A minibinder against a Chloroflexota cupin domain

The starting design is a helical minibinder of 63 residues, modeled against the (S)-ureidoglycine aminohydrolase cupin domain-containing protein from Chloroflexota. Structures and changes in binding alike are predictions, not measurements.

Target sequence: MNASRQNITSTTVSETNLDPWPIGKENILSGDAEAYGTVLWQSKDKLLCNGVWSCTAGKFNWEYTWNETFYLTQGKMTISVNNAESTEYNAGDLVFIPNGTSTTWTIIEPVRKVFHLESETPLEF

Starting binder sequence: QLFDPKMSDEEFIEKVYQILQEKGYEKVTLEMVREVKKKFEGYSKDVEARYMMFQLIRIVRSQ

This is the structural model for those sequences.
């Protein structure tokens, strides 16, 4: 009997083709902050997803409505929570940002990250 | 390439189209460029063009 099969999905992060995921212009504080991304996998209920994201130098606000875990594979950036003191992150760092966090991102050197999102409501791309 | 900020939308669309044709992306049509531009409005012309060309190349390569 051939029941539905789950296949492993994979990508080579440094070579993953990305699509434009523009950051809303109202959130951009400085620089171009050109963002690109793709979803590798999304759960059937759309509450979970993972993928790859990149962004050029710039500064922007992001209000979190989901939990994000990300691993930075390239670049240098900072994150400030509620406009408090910034924390620097570099390639090799694993970061978790909980739902409800108000952040400001500064991309110092263009970044690429692997991300996993967990949401209470369906994620749309 | 340098895009004049005062360039009309029609001139901008034509220029993006021409660049893609010159790069060999023959499957990109002018109509496709117009439709994709609608997604990236509100940025500088250079940023819009980079988003647009990135998207258009992805579309035709996925065929």
């Amino acid at each position: 009997m051939n029941a539905s099969r789950q296949n492993i999905t994979s990508t080579t992060v440094s070579e993953t083709n990305l699509d434009p995921w523009p950051i809303g212009k109202e959130n951009i504080l400085s620089g171009d902050a050109e963002a690109y991304g793709t979803v590798l996998w999304q759960s059937k209920d759309k509450l979970l997803c993972n993928g790859v994201w990149s962004c050029t130098a710039g500064k922007f606000n992001w209000e979190y409505t989901w939990n994000e875990t990300f691993y930075l594979t390239q670049g240098k950036m900072t994150i400030s929570v509620n406009n408090a003191e910034s924390t620097e992150y570099n390639a090799g760092d694993l970061v978790f940002i909980p739902n409800g966090t108000s952040t400001t991102w500064t991309i110092i050197e263009p970044v690429r990250k692997v991300f996993h999102l967990e949401s209470e409501t369906p994620l749309e791309f | 390439q340098l895009f004049d900020p005062k360039m009309s939308d029609e001139e901008f669309i034509e220029k993006v189209y021409q660049i893609l044709q010159e790069k060999g992306y023959e499957k990109v049509t002018l109509e496709m460029v117009r439709e994709v531009k609608k997604k990236f409005e509100g940025y500088s012309k250079d940023v819009e063009a980079r988003y647009m060309m990135f998207q258009l190349i992805r579309i035709v390569r996925s065929q």

The binder sits mainly on target loops. Phe40 of its second helix covers target Pro20 and Pro22. Tyr43, in the following loop, lies against target Pro22 and Lys25 and hydrogen-bonds to the backbone of Ile23.

The third helix supplies the rest. Val47 meets target Asp32 and Glu34, and Arg50 forms salt bridges with both. Tyr51 rests on target Pro20, Pro22, Glu34 and Tyr36 and hydrogen-bonds to the Ala35 backbone. Phe54 contacts target Leu18, Pro20 and Tyr36, and Gln55 contacts Pro20. Arg58 touches target Asn17, hydrogen-bonds to the Leu18 backbone and pairs with Asp19.

Each new design changes the binder of the working design, the best so far, and is compared with it.

With F54P and Q55F, predicted association is on par with the starting design. Pro54 keeps target Pro20 but gives up Leu18 and Tyr36, while Phe55 finds no steady partner. Elsewhere, binder Phe40, Tyr43 and Arg58 shed some contacts, but Tyr43 reaches target Ile28 and the backbone of binder Glu41 hydrogen-bonds to target Lys25. These gains may offset the losses. Neither change is kept.

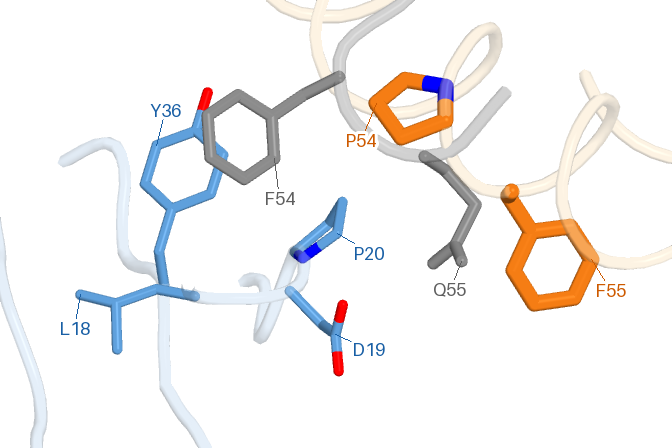
F54P and Q55F near target Leu18, Pro20 and Tyr36, with old side chains in gray, new ones in orange and target residues in blue. In every panel, a dashed line is a polar contact in that particular model; the text follows the consensus of the predictions, so the two can differ.

Modeling suggests that G42K with F54L loosens binding. No reliable placement emerges, so only the old contacts can guide an explanation. Binder Gly42 only grazes target Lys25, and a lysine there could bring like charges together. Leucine may also fit differently from phenylalanine against target Leu18, Pro20 and Tyr36. The starting design stays.

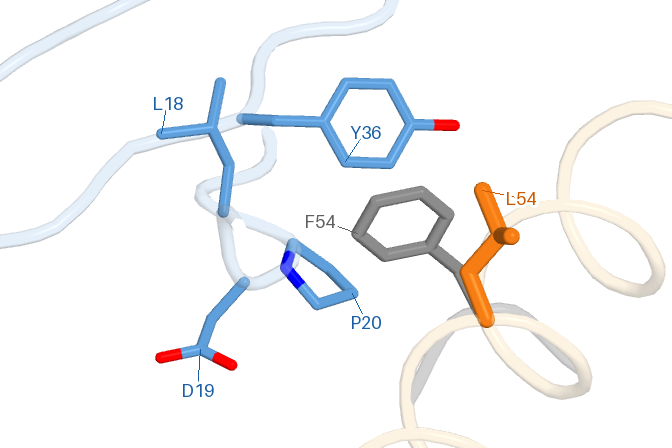
F54L, overlaid on the earlier pose, near target Leu18, Pro20 and Tyr36.

Introducing F40V, R50M and Y51L lowers predicted affinity and leaves the binding mode uncertain. Valine offers less surface to the target prolines, methionine cannot form salt bridges with target Asp32 and Glu34, and leucine has no hydroxyl to offer the Ala35 backbone. Any of these could contribute, and all are dropped.

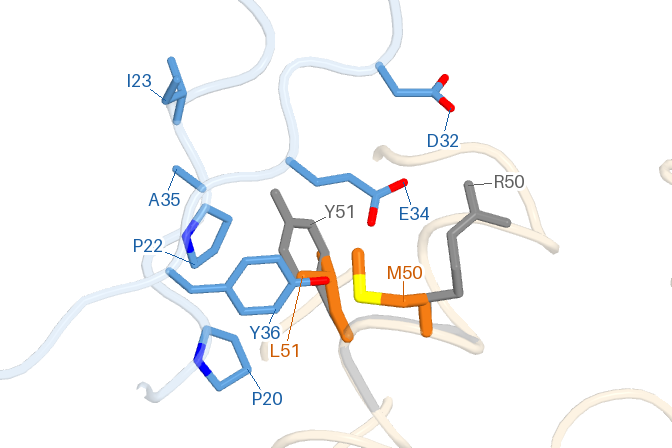
R50M and Y51L, overlaid on the earlier pose, near target Pro20, Pro22, Asp32, Glu34 and Ala35.

For the binder carrying F40W and G42S, association is predicted to be disfavored, with no dependable model of the complex. Tryptophan may be too large for the place Phe40 occupies on target Pro20 and Pro22. Serine may restrict the binder loop, since glycine allows backbone angles that other residues resist. The working design is unchanged.

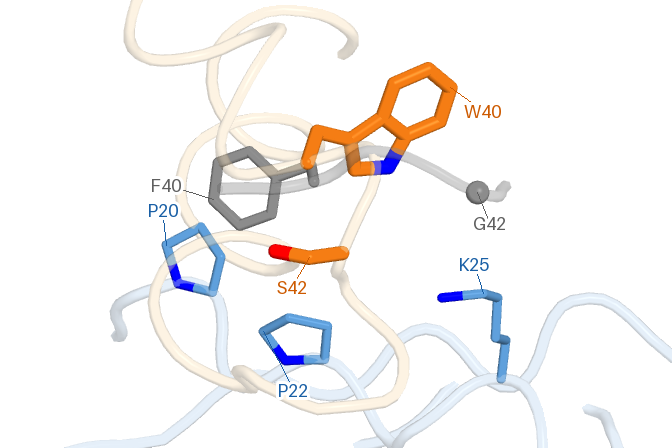
F40W and G42S, overlaid on the earlier pose, near target Pro20, Pro22 and Lys25.

The modeled complex suggests that V36A with Q55N tightens binding greatly. Binder position 36 has no lasting target contact before or after, and the shorter Asn55 only brushes target Pro20. Binder Phe54 and Arg58 also lose their contacts with target Leu18. The contacts do not explain the gain, though smaller side chains might let the helices settle more comfortably. This becomes the working design.

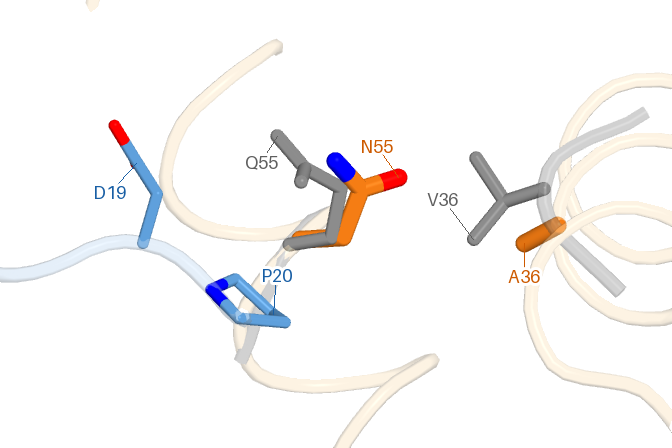
Q55N and V36A, with target Asp19 and Pro20.

Introducing G42A, Y51H and N55D sharply lowers predicted affinity, and the binder cannot be placed with confidence. Histidine is probably too short to reproduce the hydrogen bond from Tyr51 to target Ala35. Asp55 would put negative charge near target Asp19, and alanine may constrain the binder loop. None is retained.

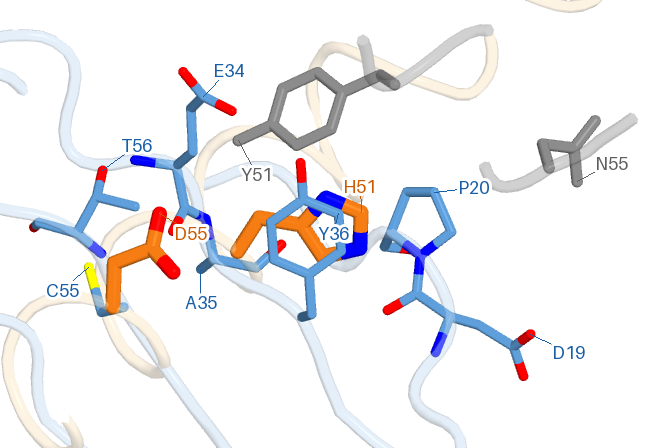
Y51H and N55D, overlaid on the earlier pose, near target Asp19, Pro20, Glu34, Ala35 and Tyr36.

With F40Y and Y51D, predicted association is strongly disfavored and the pose is unresolved. Tyrosine at position 40 preserves a ring for the target prolines. Aspartate at 51 removes one and would place an acid beside target Glu34, making it the likelier cause on chemical grounds. The pair is set aside.

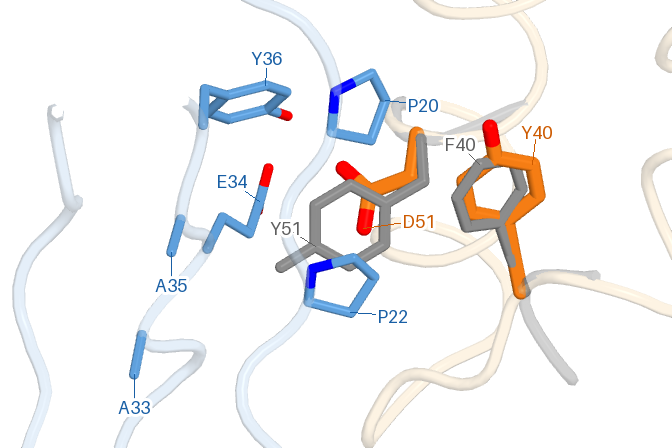
Y51D and F40Y, overlaid on the earlier pose, near target Pro20, Pro22, Glu34 and Tyr36.

Modeling suggests that Y43W, Y51W and R58Y loosen binding greatly, and it gives no trustworthy pose. Both replaced tyrosines combine ring contacts with a hydrogen bond to the target backbone, a geometry the bulkier tryptophan may not match. Tyr58 cannot keep the salt bridge to target Asp19. The working design stands.

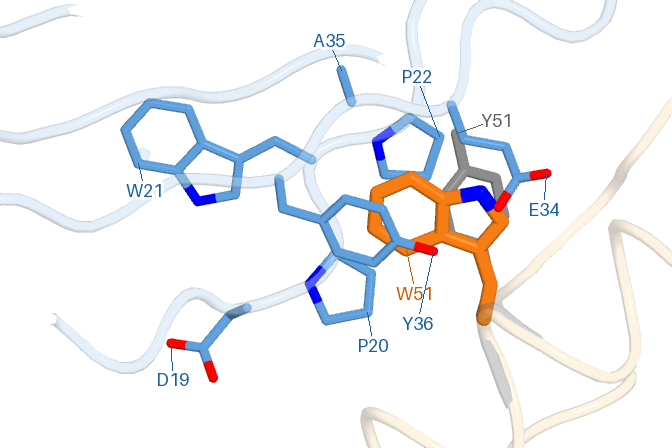
Y51W, overlaid on the earlier pose, near target Pro20, Pro22, Glu34, Ala35 and Tyr36.

Introducing Y43H and R58Q lowers predicted affinity steeply, leaving the placement in doubt. In the working design, Tyr43 spans target Pro22, Lys25 and Ile28 while bonding to the Ile23 backbone, and histidine may lack that reach. Glutamine is polar but has no charge to pair with target Asp19. Both are discarded.

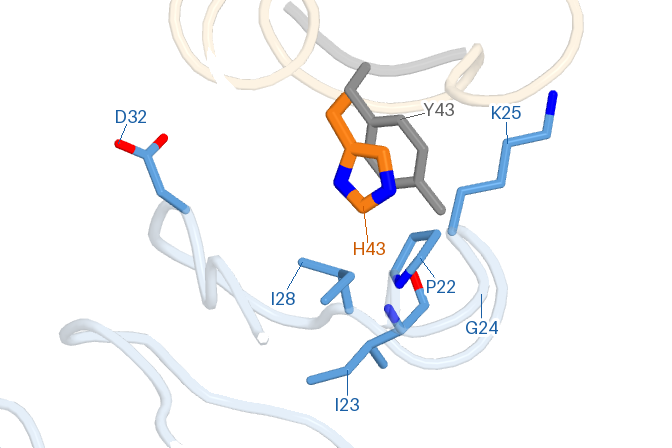
Y43H near target Pro22, Ile23, Lys25 and Ile28.

For the binder carrying F40M, Y43F and R58V, computed association is heavily disfavored, without a credible pose. Methionine trades the flat ring on the target prolines for a flexible chain. Phe43 lacks the hydroxyl that presumably bonds to target Ile23, and Val58 cannot pair with target Asp19. Their effects cannot be separated, and none is kept.

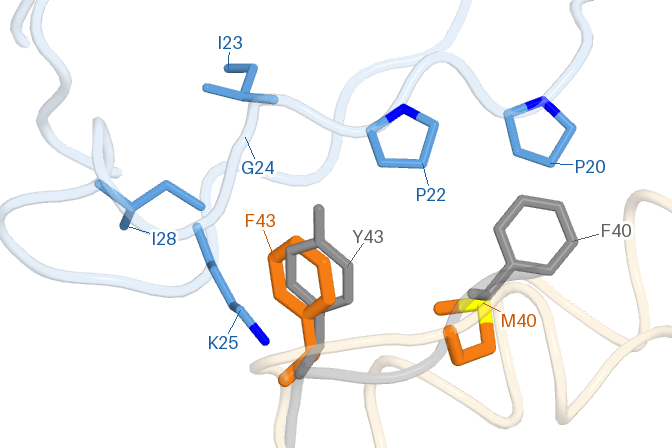
Y43F and F40M, overlaid on the earlier pose, near target Pro20, Pro22, Ile23 and Lys25.

Modeling suggests that F40R with R58K makes binding much looser, with the geometry uncertain. Arginine brings charge to the nonpolar contact on target Pro20 and Pro22. Lysine keeps the positive charge facing target Asp19 but is shorter than arginine and lacks its broad hydrogen-bonding group. The design is dropped, though it does not show that lysine alone would fail.

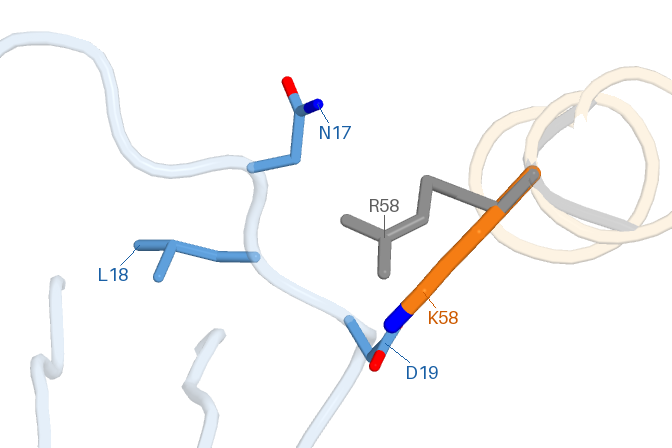
R58K, overlaid on the earlier pose, near target Asn17, Leu18 and Asp19.

Introducing F40Y and F54I raises predicted affinity. Tyr40 covers target Pro20 and Pro22 as phenylalanine did, and Ile54 retains target Pro20 and Tyr36. With the partners unchanged, the gain may reflect a better fit at either position. The result also points to Y51D as the main liability when it accompanied F40Y earlier. Both changes enter the working design.

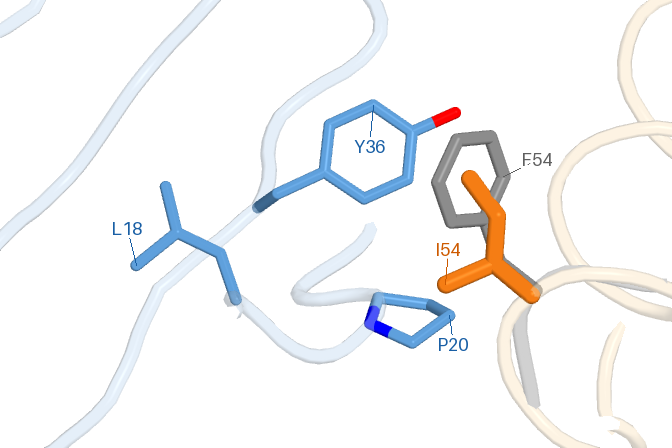
F54I near target Leu18, Pro20 and Tyr36.

With G42W and Y51F, predicted association is strongly disfavored. Phe51 keeps the ring contacts but loses the hydrogen bond to target Ala35. Trp42 gains contacts with target Gly24 and Lys25 and a hydrogen bond to the Ile23 backbone. Binder Tyr43 leaves target Lys25 and gains Asp32 and a bond to the Ala33 backbone, while Arg58 lies closer against Asp19.

However, binder Tyr40 loses target Pro20, and Arg50 loses its salt bridge to Asp32. The new contacts apparently fail to make up for those displaced, and neither change is kept.

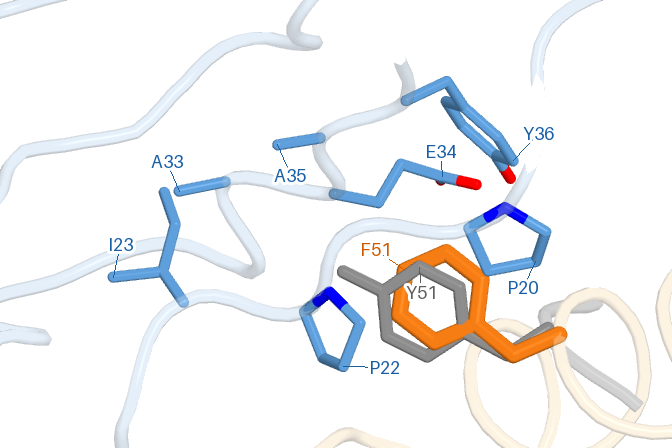
Y51F near target Pro20, Pro22, Glu34, Ala35 and Tyr36.

Modeling suggests that R50I with R58F loosens binding markedly, and no convincing pose results. These arginines supply the salt bridges to target Asp32, Glu34 and Asp19. Nonpolar replacements would leave those acids without charged partners, a plausible reason for the loss. Both arginines stay.

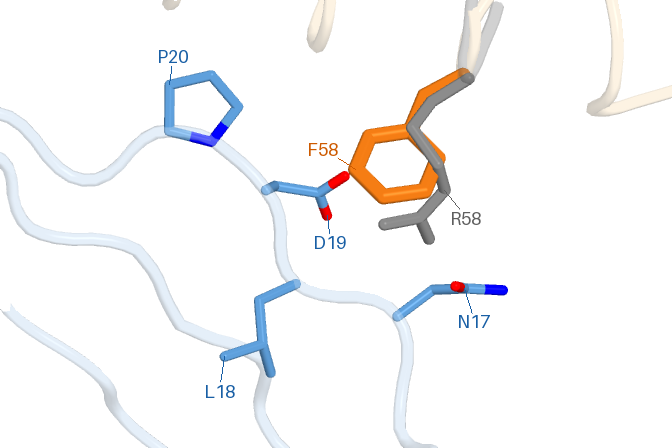
R58F, overlaid on the earlier pose, near target Asn17, Leu18 and Asp19.

Introducing E35D, Y40F and I54V raises predicted affinity. Binder position 35 has no steady target contact with either acid. The restored Phe40 still covers target Pro20 and Pro22, and Val54 still reaches Pro20 and Tyr36. A compact, branched side chain seems sufficient at 54, but the contacts do not reveal which change brings the gain. All three are carried forward.

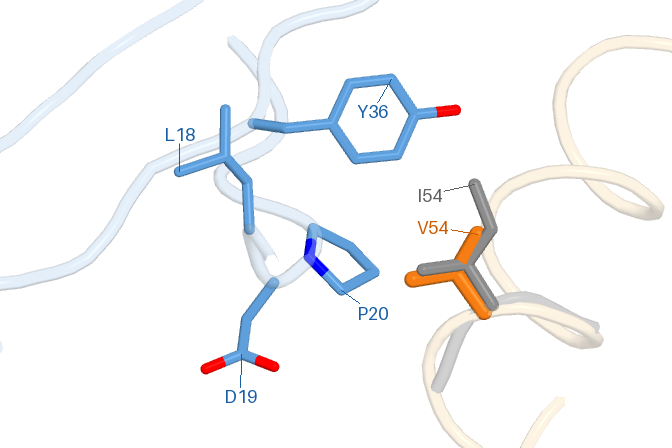
I54V near target Leu18, Pro20 and Tyr36.

For the binder carrying F40M and V47W, predicted association is strongly disfavored and the placement unreliable. Methionine again removes the ring over the target prolines. Tryptophan may crowd target Asp32 and Glu34, where the small Val47 sits beside the salt bridges of Arg50. The working design remains.

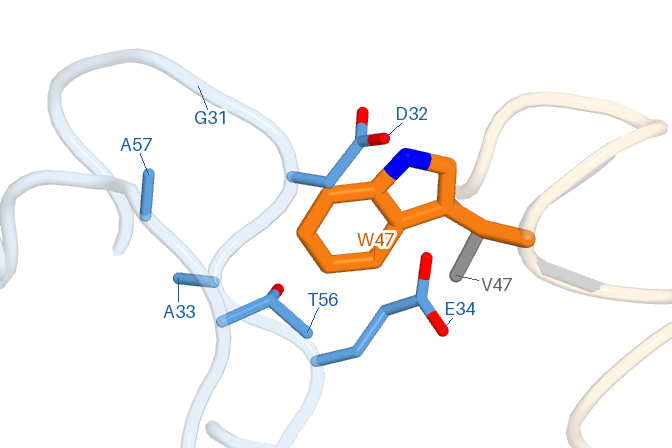
V47W, overlaid on the earlier pose, near target Asp32, Ala33 and Glu34.

The best design overall carries E35D, V36A, F54V and Q55N. It is predicted to bind far better than the starting design, and its interface is modeled with confidence.

Final binder sequence: QLFDPKMSDEEFIEKVYQILQEKGYEKVTLEMVRDAKKKFEGYSKDVEARYMMVNLIRIVRSQ

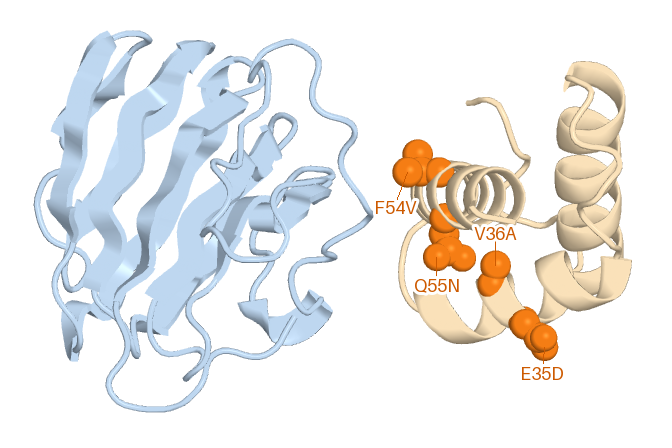
The final complex, with the target in pale blue, the binder in pale orange and side chains that differ from the start as orange spheres.

For this target, the predictions favor aromatic rings on Pro20 and Pro22, hydrogen bonds to exposed backbone, and positive charge at the flanking acids. On the binder, that means phenylalanine or tyrosine at 40, tyrosines at 43 and 51 for the backbone of target Ile23 and Ala35, and arginines at 50 and 58 for target Asp32, Glu34 and Asp19. The favored designs keep glycine at 42 and valine at 47, and have valine or isoleucine at 54 and asparagine at 55. Ala36 and Asp35 of the binder accompany gains without steadily touching the target.

The predictions argue against removing the tyrosine hydroxyls or the arginines, adding acids near the target's own, and putting tryptophan at 40, 42, 43, 47 or 51. Because every design combines changes, these preferences are inferred from patterns and are not established for any single residue.